Q: The target is a BLUF domain-containing protein from an unclassified Azospirillum: MERLIIRSELISILPYDQIMQICFSSARLNMRSNITGFMVECGGVFIQSLEGTPNSLSKTFRRIVKDKRHHRIKRIFLNKNADSRIFGAWSMNMMFLDDQSLWQQAIGSLDAYDGFHERSHDAAFAIGVLMLSYRHACEKAQLSSTPSEDRCGQLPHPDQVLGA

The starting minibinder is: MPDILIRFRRSKRAWRAHIRWREKSRHVRRFLRSLLELRRREPSLKVEVRDDEVFIEIDPNDRELIRKVSQLILYHLFGMFDVEVILREED

Folding the sequences together gives this model.
Amino acid sequence: MERLIIRSELISILPYDQIMQICFSSARLNMRSNITGFMVECGGVFIQSLEGTPNSLSKTFRRIVKDKRHHRIKRIFLNKNADSRIFGAWSMNMMFLDDQSLWQQAIGSLDAYDGFHERSHDAAFAIGVLMLSYRHACEKAQLSSTPSEDRCGQLPHPDQVLGA
Amino acid sequence: MPDILIRFRRSKRAWRAHIRWREKSRHVRRFLRSLLELRRREPSLKVEVRDDEVFIEIDPNDRELIRKVSQLILYHLFGMFDVEVILREED
């Protein structure tokens, strides 16, 4: 199983319902391909994770590249030997992080908020933001953030997450 | 029919969401509970609940409330269901 992390930028400022439609469209297609994932949006930057077979992720990535609503699409991380799904609660879901209050609730610190556009190019940082946001979303949805990554009352710091 | 159908309508007068479900699942019940709790704190949030649907209306300039409701939809209604989203822009 593979885990792929993609960074991209929206071409224009979109209302929340249009961003949600992007997420819903991805989830429908991912469900049919046994893909799970999670994404965050902040300041027009998307970071998303995808987990599935090499063939399904390859097809999905080609589709993502053709979506005209974003550009500067880059695969910033690939694990070809993922043993489990880290972002397995949904076929795709997301958090909006373009509000300081939500950022503070999910991430716990505003230190990186203003620098997100630049720092999101770094895979370790991007994965950390995804993992913290994913765990927060699972908590709010009353879902387990499993499998086997539960560290009993501890969440990895965004700058220190490299094992995804 | 999908498990959940969400129709957004956005105009200069209102941001509206119309959500219909095939079954009032545990996830739908959690969404409605969270939505009604939010309404108690945000009197400007208009919510009308019926047997198999809910209507939501927000001032289109209240971006924070729109984001809060949008995030509740994402937390509770999505990712594990066959969900369809329809967008309509007016004006």

A: All structures and binding outcomes here are computed predictions, untested by experiment.

Q: What does the binder edit Y75W do?

A: Predicted binding is about the same, so the starting design remains the reference. In helix 2, both rings rest against target A137 and K140, with tryptophan trading a contact with M95 for one with L102.

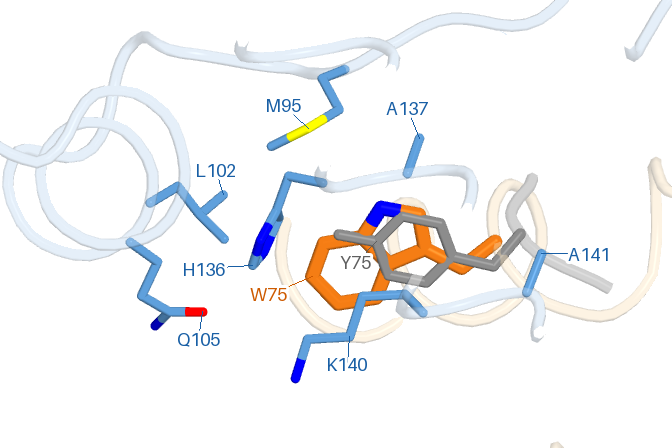
Y75W near target M95, L102, A137 and K140, with the old side chain gray, the new orange and target residues blue. In every panel, a dashed line is a polar contact in that particular model; a bond that most other predictions lack is treated as absent in the text.

Q: What about Y75H with G79Y?

A: The pair is predicted to impair binding greatly and is dropped. Histidine hydrogen-bonds to target W90 and N93 but gives up packing against M95 and A137. In the following loop, the new tyrosine reaches target A89 and L143, while binder L74 loses its backbone hydrogen bond to target N93. Either edit could be responsible.

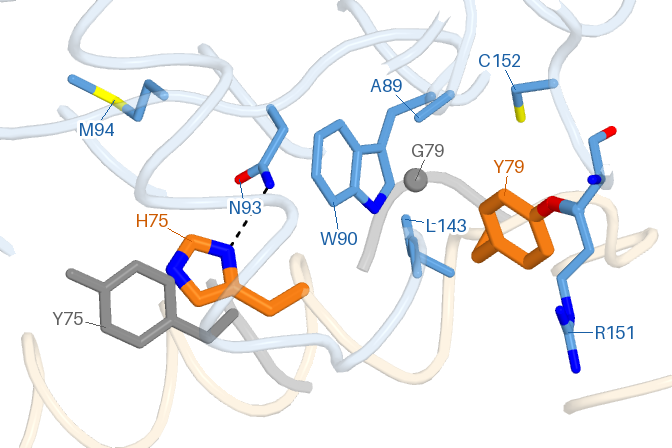
Y75H and G79Y with target A89, W90, N93 and L143.

Q: And L74I with E89V?

A: Predicted binding is stronger, and this design becomes the reference. In helix 2, isoleucine keeps leucine's contacts with target M20, M94 and F96 and its backbone bond to N93, packing against N93 in place of F24. Binder position 89, in strand 5, merely loses a glancing contact with target Q18. That suggests L74I matters more, though the edits are not separated.

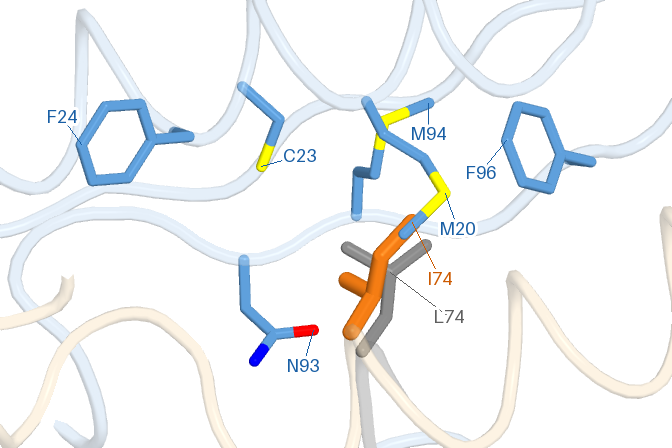
L74I among target M20, F24, N93, M94 and F96.

Q: How does E84D fare?

A: It is predicted to improve binding and joins the reference. The strand 5 glutamate only grazes target F24 and R28, and aspartate has no lasting contact, so local chemistry does not explain the gain. The binder shifts, bringing its H76 against target A141 and its F81 against target M31, while its W15 loses a hydrogen bond to target D17.

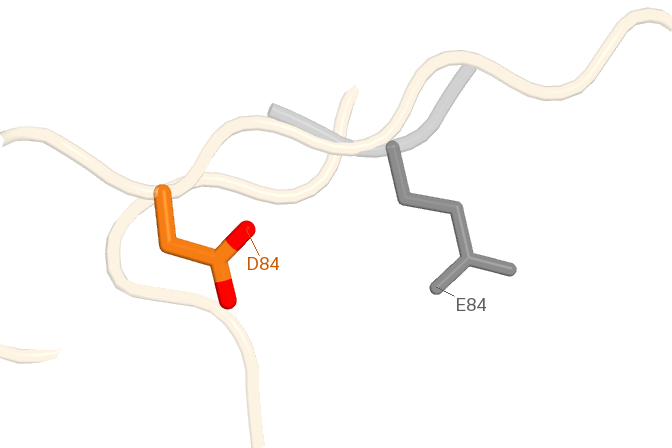
E84D, with the old binder overlaid on the new pose and no target residue close enough to draw.

Q: What happens with L87H?

A: Predicted binding hardly changes, and leucine stays. Both side chains lie against target Q21 and F24 from strand 5. Histidine adds a hydrogen bond to Q21, perhaps offset by bonds lost elsewhere to target S91 and Q142.

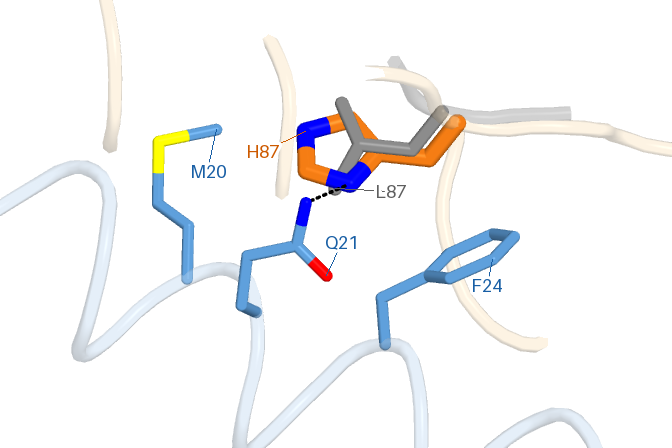
L87H beside target Q21 and F24.

Q: And R10L?

A: It is expected to hurt badly, so arginine stays. From strand 1, arginine forms a salt bridge with target D17, which leucine cannot supply. The variant has no reliable placement on the target, suggesting that this charge pair helps anchor the binder.

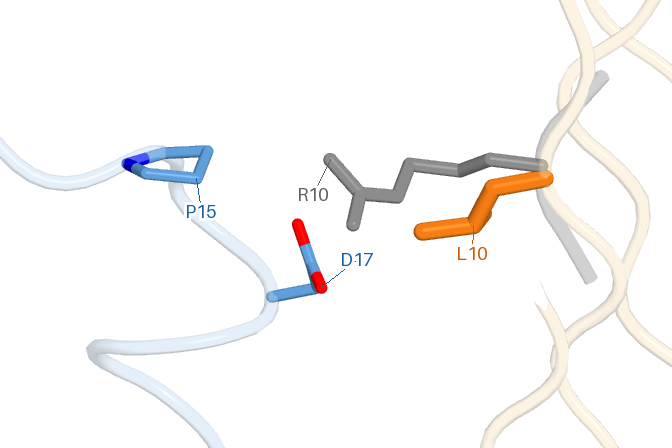
R10L overlaid on the reference pose, near target P15 and D17.

Q: What does F81H do?

A: Predicted binding is similar, leaving the reference unchanged. This loop phenylalanine touches target M31, T36, W90 and S91. Histidine keeps the latter two and hydrogen-bonds to the backbones of target G88 and A89, apparently an even exchange of packing for polar contacts.

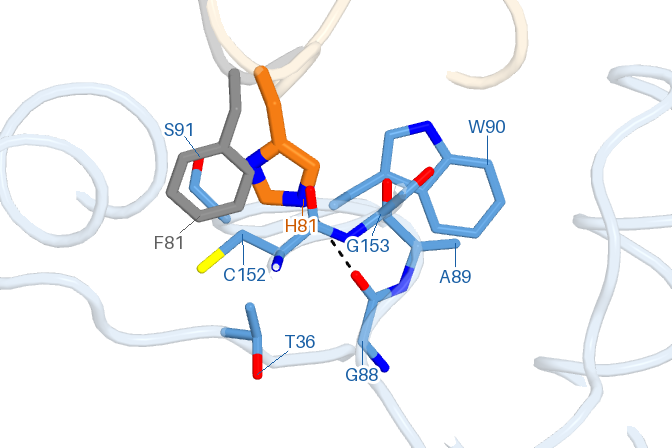
F81H with target G88, A89, W90 and S91.

Q: What about F78S?

A: This edit is expected to help, and the design becomes the reference. The loop phenylalanine packs against target M20, C23 and F24. Serine retains only F24 of these, but keeps the backbone bond to target N93 and adds a hydrogen bond to the backbone of M92. A small hydroxyl group may suit the edge of this target strand better than a bulky ring. Binder I6 also gains contact with target F24.

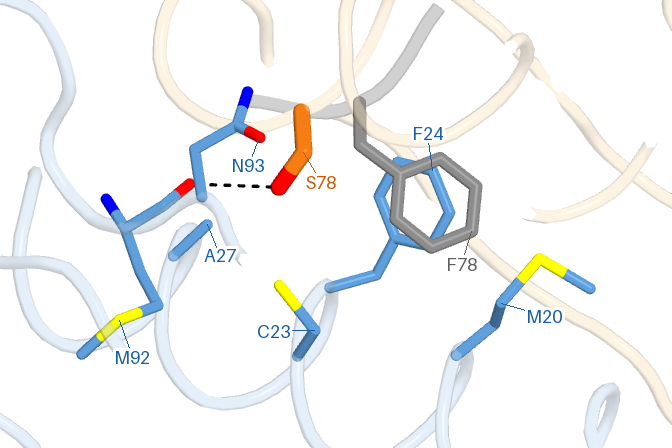
F78S near target F24, M92 and N93.

Q: How does I6L fare?

A: Predicted binding is far weaker, so isoleucine stays. Leucine loses the contact with target F24. Further along strand 1, binder F8 leaves target D17 and M20, and binder R10 loses its salt bridge. Isoleucine's branching near the backbone suits strands and may keep this one seated.

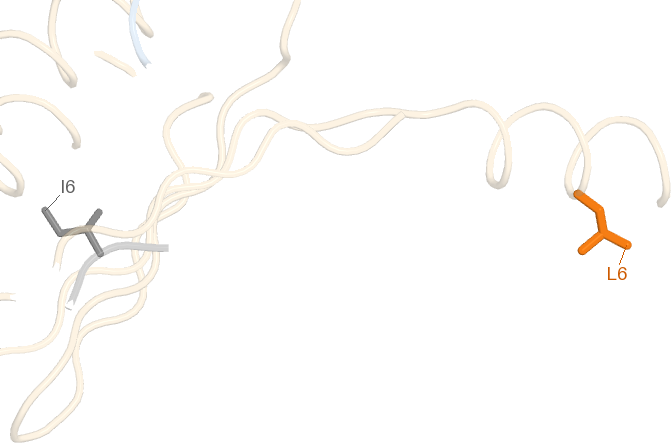
I6L, with the old binder overlaid on the new pose and no target residue close enough to draw.

Q: And D3N with I73R?

A: Together they are predicted to impair binding severely, and neither is kept. Binder D3 sits in a loop without stable target contacts, whereas I73 in helix 2 meets target M20 and F24. The variant cannot be placed confidently. Putting a charge against that hydrophobic patch is the likelier cause, though D3N cannot be excluded.

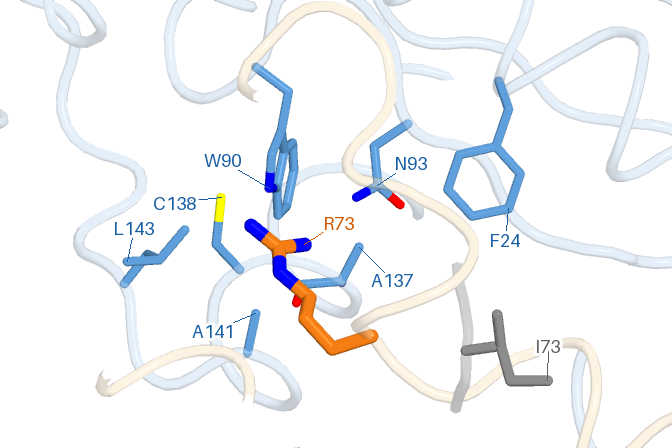
I73R overlaid on the reference pose, with target F24, W90, N93 and A137.

Q: What happens with G79A?

A: It is expected to hurt greatly, and glycine stays. This loop glycine hydrogen-bonds to target S91 through its backbone. Alanine keeps the backbone-to-backbone bond and touches target A27, but binder helix 2 loses packing against target F96 and F24. The loop may have little room for a side chain, which would also fit the design containing G79Y.

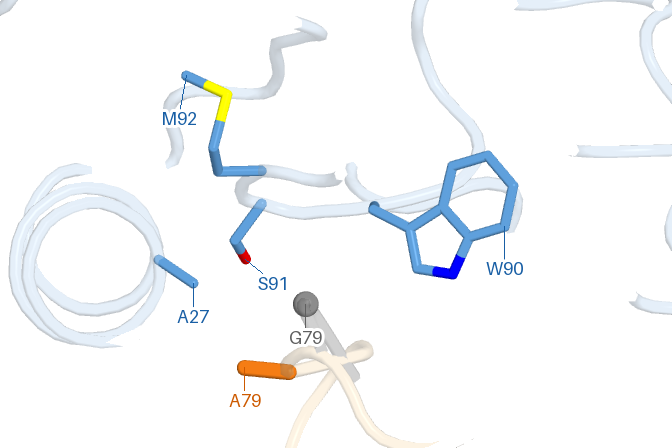
G79A near target A27, W90 and S91.

Q: What does I74M do?

A: Predicted binding is much weaker, so the edit is dropped. Methionine keeps most of isoleucine's neighbours, including target M20, C23, F24 and M94. However, the binder shifts, and its I6 and F8 lose their packing. The longer side chain may push strand 1 out of position.

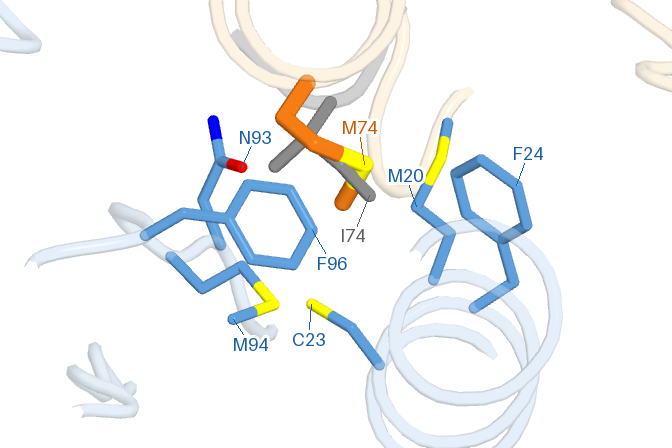
I74M among target M20, C23, F24 and M94.

Q: And Y75F?

A: No real change in binding is predicted, and tyrosine stays. Phenylalanine preserves the packing against target M95, A137 and K140 and the backbone bond to N93, so the hydroxyl appears dispensable.

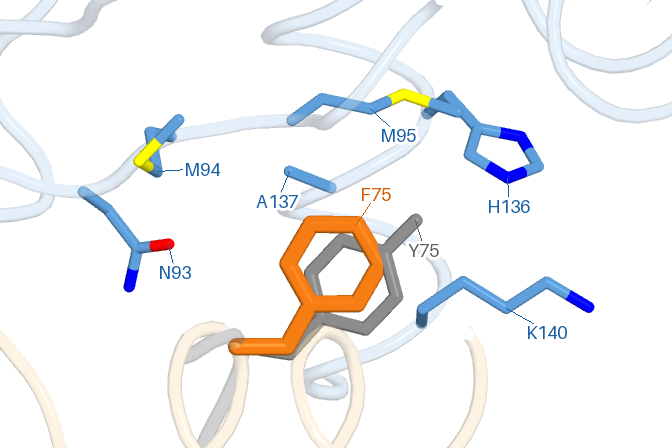
Y75F with target N93, M95, A137 and K140.

Q: What about R30I?

A: Predicted binding holds about level, so the reference stands. In helix 1, arginine both touches and hydrogen-bonds to target Q142. Isoleucine only touches it, suggesting that the bond contributes little.

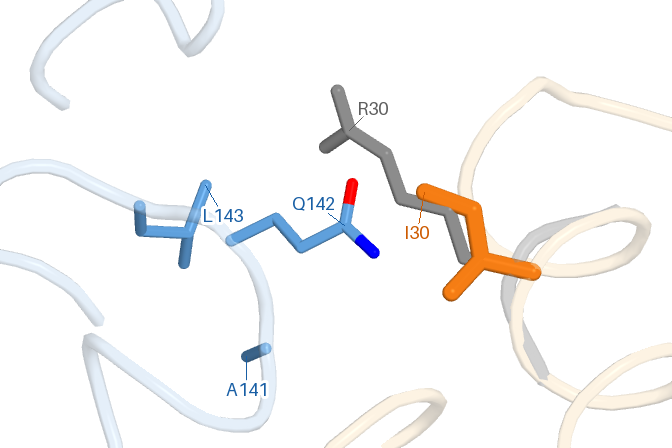
R30I beside target Q142.

Q: How does I74E fare?

A: It is predicted to impair binding sharply and is discarded. No dependable bound arrangement emerges. Isoleucine nestles among target M20, C23, F24 and M94, where a carboxylate would probably shed water without finding a compensating charge.

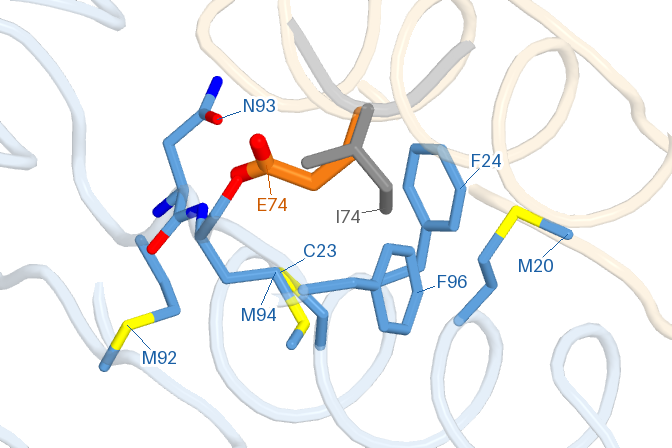
I74E overlaid on the reference pose, among target M20, C23, F24 and M94.

Q: And I74V?

A: Predicted binding is comparable, and isoleucine stays. Valine gives up packing against target C23, F24 and N93, but keeps M20, M94 and the backbone bond to N93, and touches F96. A compact, branched hydrophobic side chain seems sufficient.

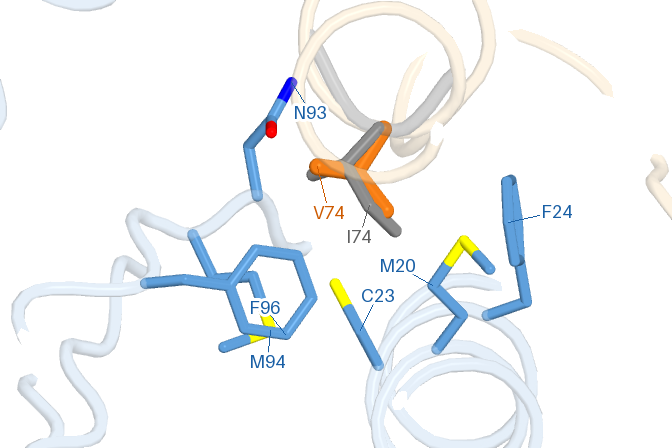
I74V among target M20, N93, M94 and F96.

Q: What does E23D do?

A: It is expected neither to help nor to hurt, and is not kept. Neither acid makes a lasting target contact from this binder loop.

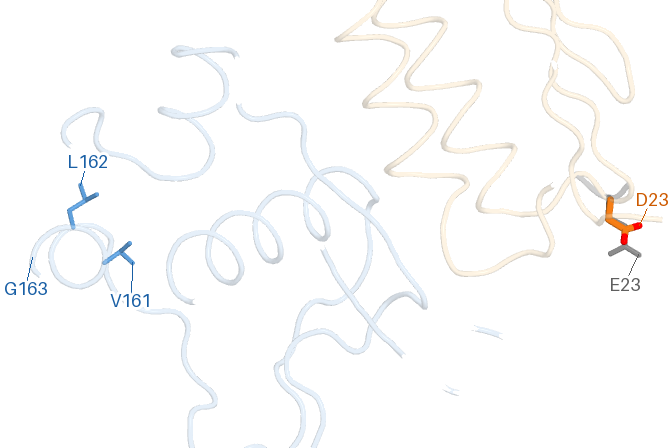
E23D with target V161, L162 and G163.

Q: Which design is best overall?

A: The one carrying L74I, F78S, E84D and E89V, with a confidently modelled interface and predicted binding far stronger than at the start. Its sequence is: MPDILIRFRRSKRAWRAHIRWREKSRHVRRFLRSLLELRRREPSLKVEVRDDEVFIEIDPNDRELIRKVSQLIIYHLSGMFDVDVILRVED

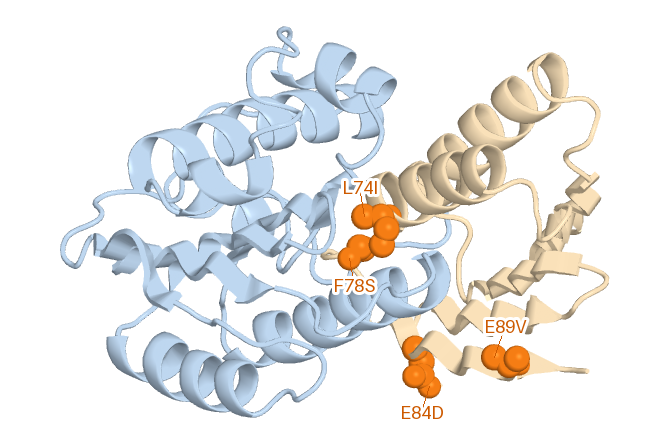
The final complex, with the target pale blue, the binder pale orange and side chains that differ from the start as orange spheres.

Q: What does this target want from a binder?

A: The predictions favor hydrophobic cover for target M20, F24 and M94, with isoleucine or valine at binder position 74, supported by binder I73 and I6. Binder position 75 accepts tyrosine, phenylalanine or tryptophan against target A137 and K140. Beside target S91 to N93, they favor small binder residues that hydrogen-bond to the target, serine at 78 and glycine at 79.

Charges fit best where they have partners. Binder R10 pairs with target D17. In the final model, binder R67 also pairs with target D99, and binder D82 and D84 with target R28, though no edit isolates those bridges. Binder positions 23, 30, 81 and 87 tolerate the edits tried.

The predictions argue against removing the charge at binder position 10, leucine at 6, a side chain at 79, methionine or glutamate at 74, and probably a charge at 73.